The target is an NADPH-dependent FMN reductase-like domain-containing protein from Alphaproteobacteria. The site on it comprised a helix, the neighbouring strand and loop, and a patch on the helices beyond, and the binder was a nanobody.

Target sequence: MTKIAVIVGSTREGSYNQALARLAAARLEAHGARVTALDLAALDLPIYSEALEKEAFPPGALALKQHLLEQDGVLFVSPEYNGSVPALLKNAIDWASRPTGDESLVALTAFRGKAAAIMSASVSPFGGLRGLAHLRQILNTIQMVVIPEQVLVPLAHTGFDDEGELKEPLPASLVDMTAARLVRVAAALAA

Starting nanobody: QVQLQESGGGLVQAGGSLRLSCTTSGFTYLFGTDSWFRQAPGEEREFVGAINVDGDKTDYADSVEGRFTISRDNAKNTFYLQMNSLKTEDTAVYYCARTPSVTIPRDYPEDDYVWGQGTQVTVSS

This is the structural model for those sequences.
């Protein structure tokens, strides 16, 4: 069974990106994946520093990396902050990319060769487009295989109904298509 | 990793009530479903009921519906099984379980769940 982690770049309860992640997780499960949605806030990650890495690798950072090691792919669902990725998400990636044990710096064992997909919801008419462009480049640099399908939900404050579903058919269809493709690519790369 | 611990089991007379608690700790997922299962001696483990992470959807086995209520207190990382109008056939080891699934699954419980150790409930006549 293909294992997919969902990482949400926002900690705010009830956020539009949490709503989008919930829909995407349901679609990933419908396509046969085992899905875990990570609570990055609960990891209590300090801001990355080489000093902390040398002194005492944070337990939350180790837990995050160990979880990602078990996954075949990752879905990133992120708001856009200042035209870019949130600090919380970037910091999580920075910690999880660090070598542990006897690994080389370039091993990138939590990321290298695994499938990734990216999604964003934003109240802005840009829908998180700029943040996803930056995120795609980050994920390419740490050697993930980022699928071309992505989802943008612009004007997110009007995009969800009272049941938490997307009102517009096109974004809803793109969530399903992106989820299906992520599961398929993740399974192919794990083989 | 996620750890679950049941408490509140014991001996109770038929017609009585008992409240079980399940406290969770460790790595936290944003989405999930919390469930109660039970296993009587010589029987297979059976679904009792479940509640989603938002607390607004519940599902119960027919044998307990109307008598048992699941609730949660996310501030305490705890969910509960309130058992009322207990019958001798409710005697079992009760397990809490968690899955990261966004749906309330009841059919294939073992591979995707994290399980507690179990707490004994004995209903005397």
């Amino acid at each position: 069974m293909t294992k997919i982690a969902v990482i949400v770049g926002s900690t705010r309860e009830g956020s539009y990106n949490q709503a989008l992640a919930r829909l995407a997780a349901a679609r990933l499960e419908a396509h046969g994946a085992r899905v875990t949605a990570l609570d990055l806030a609960a990891l209590d990650l300090p801001i990355y520093s080489e000093a902390l890495e040398k002194e005492a690798f944070p337990p939350g950072a180790l837990a995050l990396k160990q979880h990602l090691l078990e996954q075949d792919g990752v879905l990133f669902v992120s708001p856009e902050y200042n035209g870019s990725v949130p600090a919380l998400l970037k910091n999580a990636i920075d910690w999880a990319s660090r070598p542990t044990g006897d690994e080389s710096l370039v091993a990138l064992t939590a990321f290298r060769g695994k499938a990734a997909a990216i999604m964003s919801a934003s109240v802005s008419p840009f829908g998180g487009l700029r943040g996803l462009a930056h995120l795609r480049q980050i994920l390419n640099t740490i050697q993930m295989v980022v699928i071309p399908e992505q989802v943008l939900v612009p004007l997110a404050h009007t995009g969800f109904d009272d049941e938490g579903e997307l009102k517009e058919p096109l974004p809803a269809s793109l969530v399903d298509m992106t989820a299906a493709r992520l599961v398929r690519v993740a399974a192919a790369l794990a083989a | 990793q996620v750890q679950l611990q049941e408490s509140g089991g014991g001996l109770v007379q038929a017609g009585g009530s008992l409240r079980l608690s399940c406290t969770t700790s460790g790595f936290t997922y944003l989405f999930g479903t919390d469930s109660w299962f039970r296993q009587a001696p010589g029987e297979e483990r059976e679904f009792v009921g479940a509640i989603n992470v938002d607390g607004d959807k519940t599902d119960y086995a027919d044998s307990v519906e109307g008598r048992f209520t699941i609730s949660r207190d996310n501030a305490k990382n705890t969910f509960y099984l309130q058992m009322n109008s207990l019958k001798t056939e409710d005697t079992a080891v009760y397990y809490c379980a968690r899955t990261p699934s966004v749906t309330i699954p009841r059919d294939y419980p073992e591979d995707d769940y994290v399980w507690g150790q179990g707490t004994q409930v004995t209903v005397s006549s």

Every structure and effect on binding described here was computed, not measured. Numbering runs sequentially along each chain and follows no antibody scheme.

At the start, the binder's CDR1 laid F27 against target L38, L43, A63 and H67, and Y29 against target T36 and H67. Binder L30 touched target V8, A37 and D39 and made a backbone hydrogen bond with A37, while binder F31 met target A21, R22, A25 and A37. In CDR2, D54 formed a salt bridge with target R22. In CDR3, P100 rested on target T36, S101 and the V102 backbone hydrogen-bonded to target E29, and D112 paired with target R34.

Round 1, Y29→F/L30→I/V53→Y, came out behind in the prediction. Two CDR1 contact residues changed along with a CDR2 position that had no steady partner. The complex could not be modelled confidently, so no new contacts explained the result.

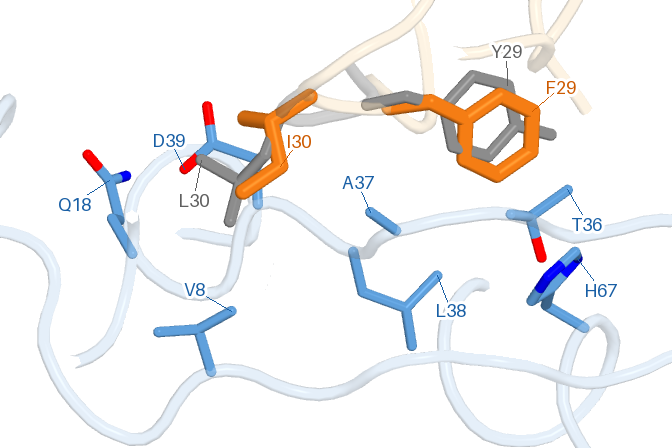
Binder L30→I and Y29→F near target V8, T36, A37 and H67, with old side chains gray, new ones orange and target residues blue. The close-ups each come from a single predicted structure, whose polar contacts are dashed; the text counts only contacts that most of the models share.

In round 2, the predicted effect of D54→W/T103→H was negative. The histidine added CDR3 packing against target A26 and E29, but the tryptophan only lay against target R22, where aspartate had formed a salt bridge. Binder K57 also came near R22, so poorer charge pairing was a plausible cause.

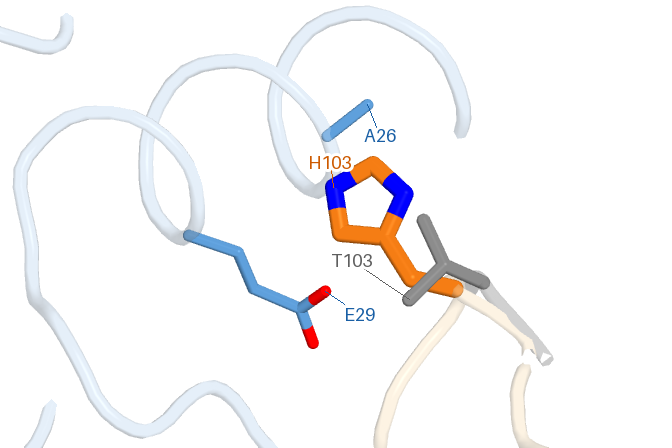
Binder T103→H beside target A26 and E29.

Round 3 introduced P100→Y/S101→T/D111→Y in CDR3, which was expected to hurt. Bulkier residues may have disturbed the contacts with target T36 and E29, but no reliable placement of the binder emerged to show this.

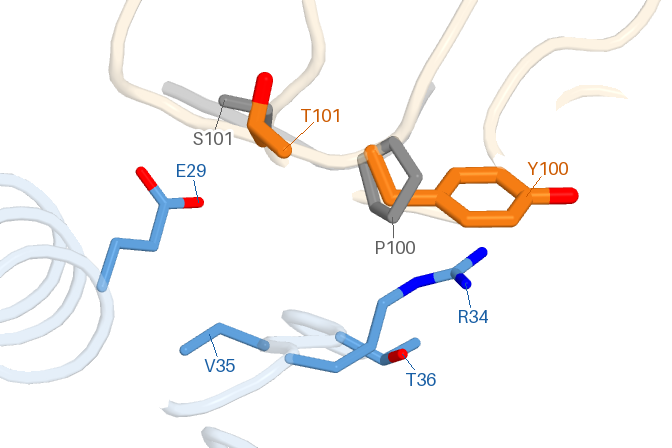
Binder P100→Y and S101→T near target E29, R34, V35 and T36.

Round 4, L30→T/F31→W, came out far behind in the prediction. The original pair had packed between the target's helix and strands. A polar threonine and a larger ring may have fitted that mostly hydrophobic surface poorly, though the new arrangement was too uncertain to interpret.

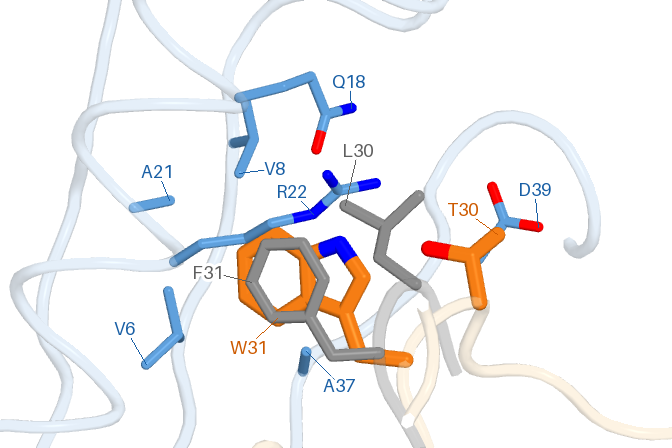
Binder L30→T and F31→W among target V8, A21, R22 and A37.

For S101→N/V102→Q/D111→E in round 5, the predicted effect was negative. Binder V102 had covered target A25 and A26, small nonpolar residues that probably suited glutamine less. Again, there was no trustworthy model of the new contacts.

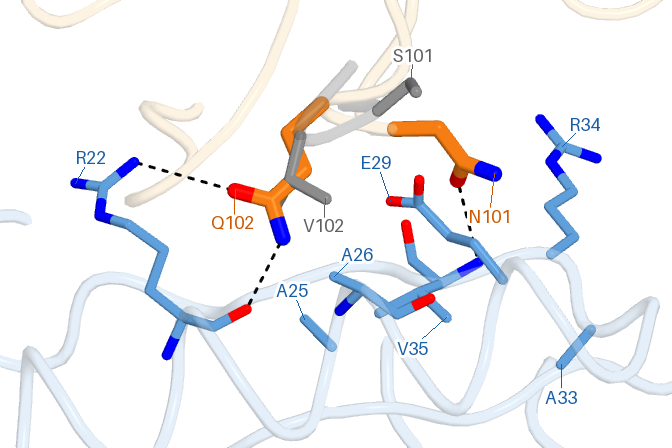
Binder S101→N and V102→Q near target A25, A26 and E29.

Round 6 brought F27→L/T28→R/D111→E, which was expected to help. Binder T28 had only grazed the target's loop, whereas R28 made a backbone-to-backbone hydrogen bond with target D39 and packed against D39 and A42. The smaller binder L27 kept target L38 and H67 but gave up L43 and A63, and binder E111 just brushed target R34. Closer backbone pairing may have contributed, although this round could not apportion credit. All three replacements entered the baseline, the best design so far.

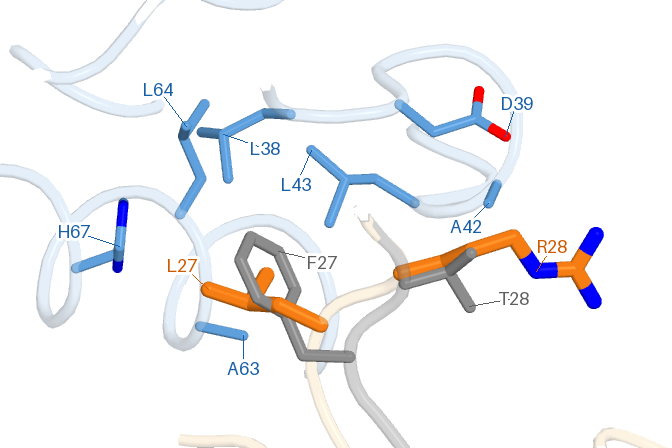
Binder F27→L and T28→R against target L38, D39, A42 and H67.

Round 7, the single reversal L27→F, came out behind that baseline in the prediction. Phenylalanine regained target L43 and A63, so a wider contact was not necessarily a better one. Leucine was preferred here, perhaps because it let the adjoining CDR1 backbone settle more comfortably.

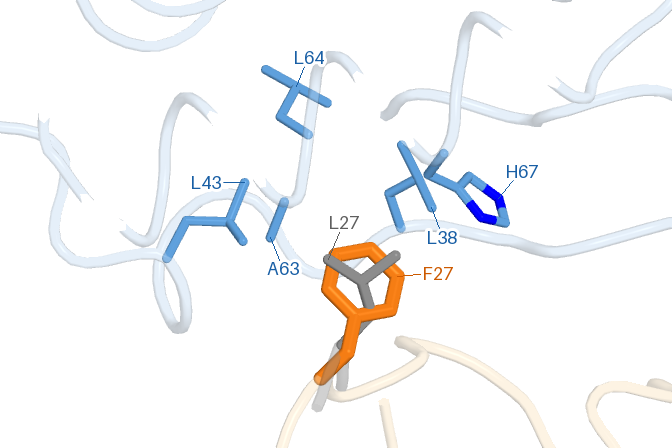
Binder L27→F with target L38, L43, A63 and H67.

In round 8, F31→Y/E111→A was expected to hurt. Tyrosine lost the contact with target A21, and binder V102 lost target A25, while binder position 111 stayed marginal. The added hydroxyl may have been awkward on a largely nonpolar patch, though it was not tested alone.

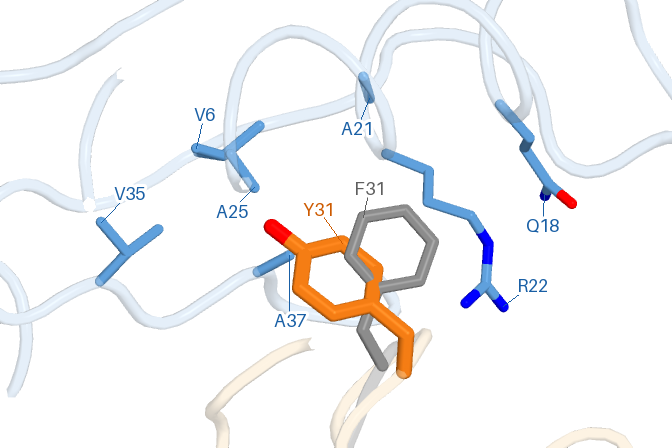
Binder F31→Y beside target A21, R22, A25 and A37.

The predicted effect of round 9, R28→P/Y29→F/V102→P, was negative. Binder P28 kept the backbone bond to target D39, F29 exchanged target A37 for H67, and binder L30 lost a contact with target L38. Proline has no backbone NH, so binder P102 could not donate the hydrogen bond to target E29, a likely cost.

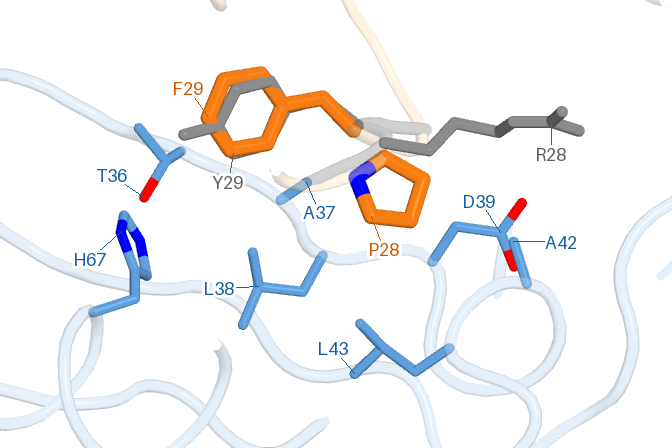
Binder R28→P and Y29→F along target T36, L38, D39 and H67.

Round 10, D34→N/P100→N, came out ahead in the prediction, and both replacements joined the baseline. Binder position 34, in CDR1, had no stable target contact before or after. Binder N100 kept target T36 but lost the proline's contact with V35, and some packing elsewhere disappeared too. The contacts did not explain the gain; altered loop shape or charge was one possibility.

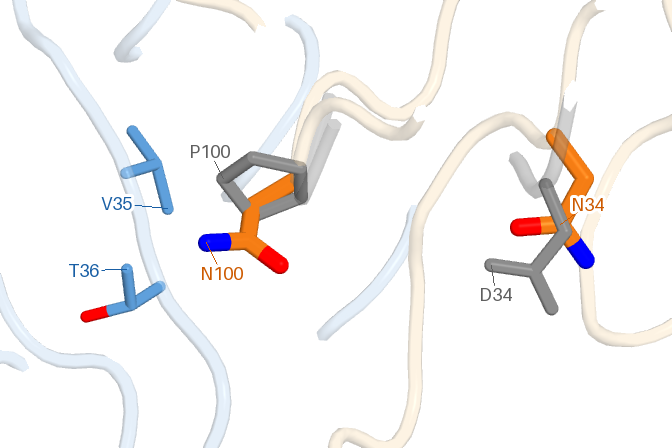
Binder P100→N and D34→N, with target V35 and T36.

Round 11 tried R28→T/T33→A/S101→R, and the predicted effect was negative. Binder T28 retained the backbone bond to target D39, and binder position 33 stayed out of contact. Binder R101 lay against target E29 without a salt bridge, and serine's hydrogen bond was gone. An opposite charge was apparently no substitute for a short, well-placed donor.

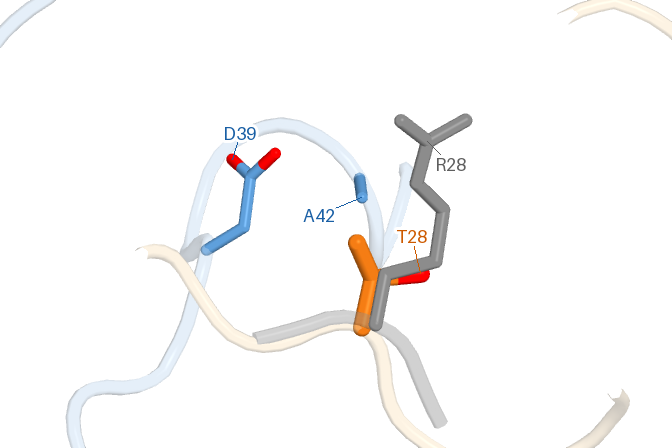
Binder R28→T next to target D39 and A42.

In round 12, L27→F/R28→I/V102→P was expected to hurt substantially. Phenylalanine added target L43, while isoleucine kept the bond to target D39 but lost A42. Proline again removed the backbone bond to target E29, and binder F31 lost a contact with target Q18. A new hydrogen bond from binder T103 to target E29 seemingly could not compensate.

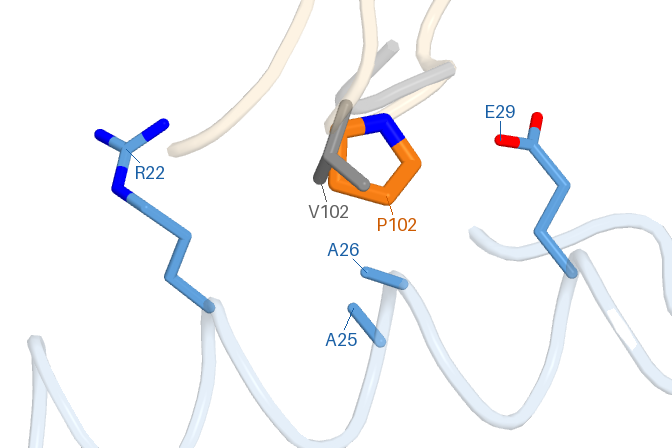
Binder V102→P facing target R22, A25, A26 and E29.

Round 13, R28→V/N52→G/S101→R, came out behind in the prediction. Valine preserved the bond to target D39, and glycine removed a faint CDR2 contact with target R22. As in round 11, arginine displaced the serine that hydrogen-bonded to target E29, a recurring suspect, although both rounds also removed binder R28.

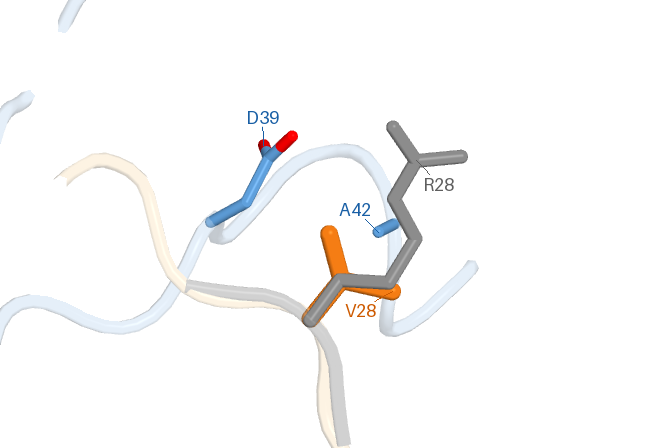
Binder R28→V beside target D39 and A42.

For G55→R in round 14, the predicted effect was positive, and it was carried into the baseline. The CDR2 glycine had no steady partner, but arginine packed along target R22 and hydrogen-bonded to the backbone of target E163. Target R22 also gained a hydrogen bond with binder N52 and packing from binder V102. These additions presumably outweighed the closeness of two positive charges; arginines can stack through their flat guanidinium groups.

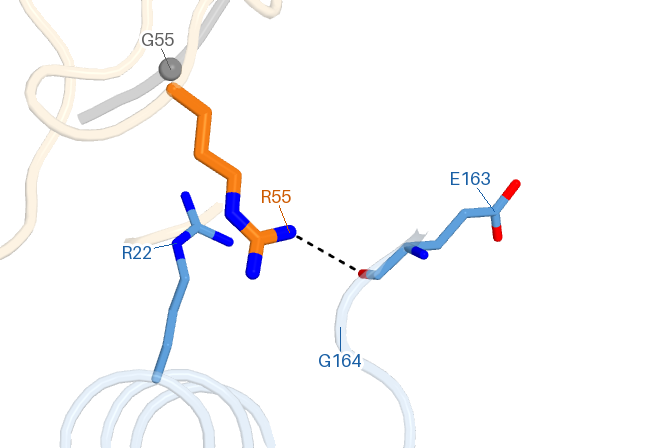
Binder G55→R with target R22, E163 and G164.

Round 15, L27→F/R28→T/R55→G, had a strongly negative predicted effect. Restoring these starting residues widened the packing at binder position 27 but removed the bonds to the backbones of target D39 and E163. Binder N52 and V102 also let go of target R22. The result agreed with the single replacements of rounds 7 and 14.

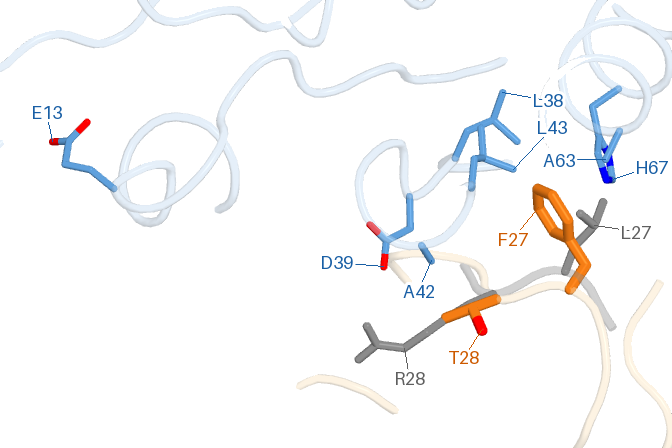
Binder L27→F and R28→T near target L38, D39, A42 and H67.

In round 16, R28→I/Y29→F/R55→G came out far behind in the prediction. The CDR1 replacements kept their contacts, and binder F29 added target H67. Without binder R55, however, the bond to target E163 vanished, as did the hold of binder N52 and V102 on target R22. That loss was the most visible explanation, though perhaps not the whole one.

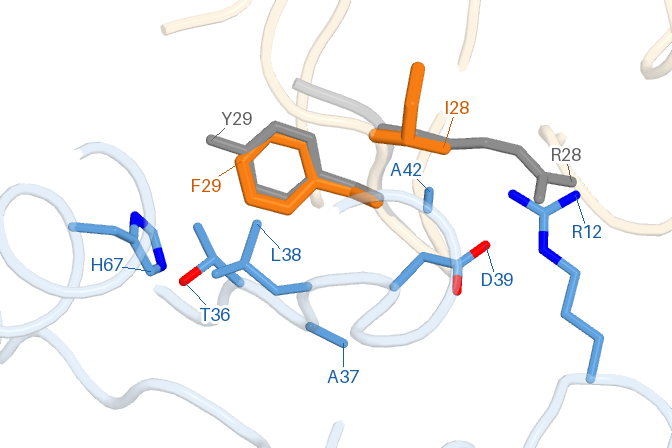
Binder R28→I and Y29→F along target T36, L38, D39 and H67.

Round 17, R28→K/Y29→M/F31→Y, was expected to hurt. Lysine kept the backbone bond to target D39 but no longer packed against it, and methionine touched the same target residues as binder Y29 had. Binder Y31 gained hydrogen bonds to the backbone of target Q18 and R22, which may not have repaid the cost of taking its hydroxyl out of water.

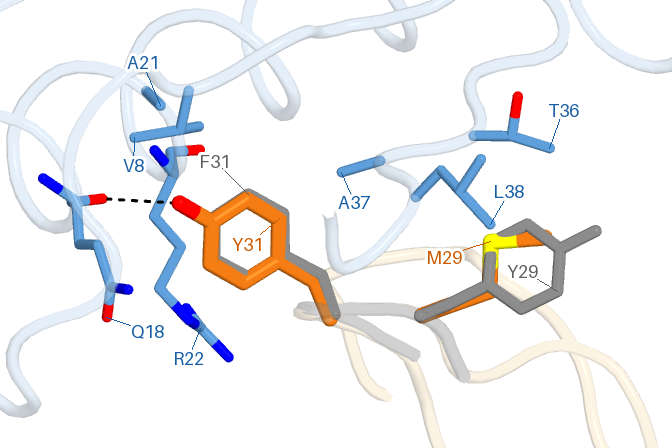
Binder F31→Y and Y29→M near target Q18, R22, T36 and L38.

The best design was the baseline from round 14. It carried F27→L/T28→R/D34→N/G55→R/P100→N/D111→E and came out far ahead of the start in the prediction, with a confidently modelled interface.

Final nanobody: QVQLQESGGGLVQAGGSLRLSCTTSGLRYLFGTNSWFRQAPGEEREFVGAINVDRDKTDYADSVEGRFTISRDNAKNTFYLQMNSLKTEDTAVYYCARTNSVTIPRDYPEEDYVWGQGTQVTVSS

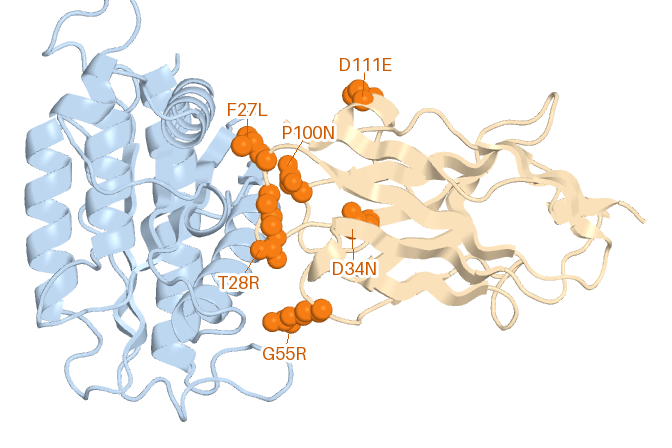
The final complex, with the target pale blue, the binder pale orange and side chains changed from the start as orange spheres.

The predictions favored a binder whose CDR1 paired its backbone with target A37 and D39, through positions 30 and 28. Around that pairing they preferred leucine over phenylalanine at binder position 27 and retained the hydrophobic packing of binder Y29, L30 and F31. Arginine stayed at 28, although several other residues made the same backbone bond. In CDR2, they favored surrounding target R22 with an acid at 54, a hydrogen-bonding amide at 52 and an arginine at 55 that reached target E163. In CDR3, they favored a small donor at 101 and a compact nonpolar residue with a free backbone NH at 102, both bonded to target E29, with binder N100 on target T36 and binder D112 paired with target R34.

The predictions disfavored designs with phenylalanine at binder position 27 or glycine at 55. Variants with a polar residue at 30, a larger or hydroxylated ring at 31, no acid at 54, arginine at 101 or proline at 102 also fell behind, though those warnings came only from combined replacements.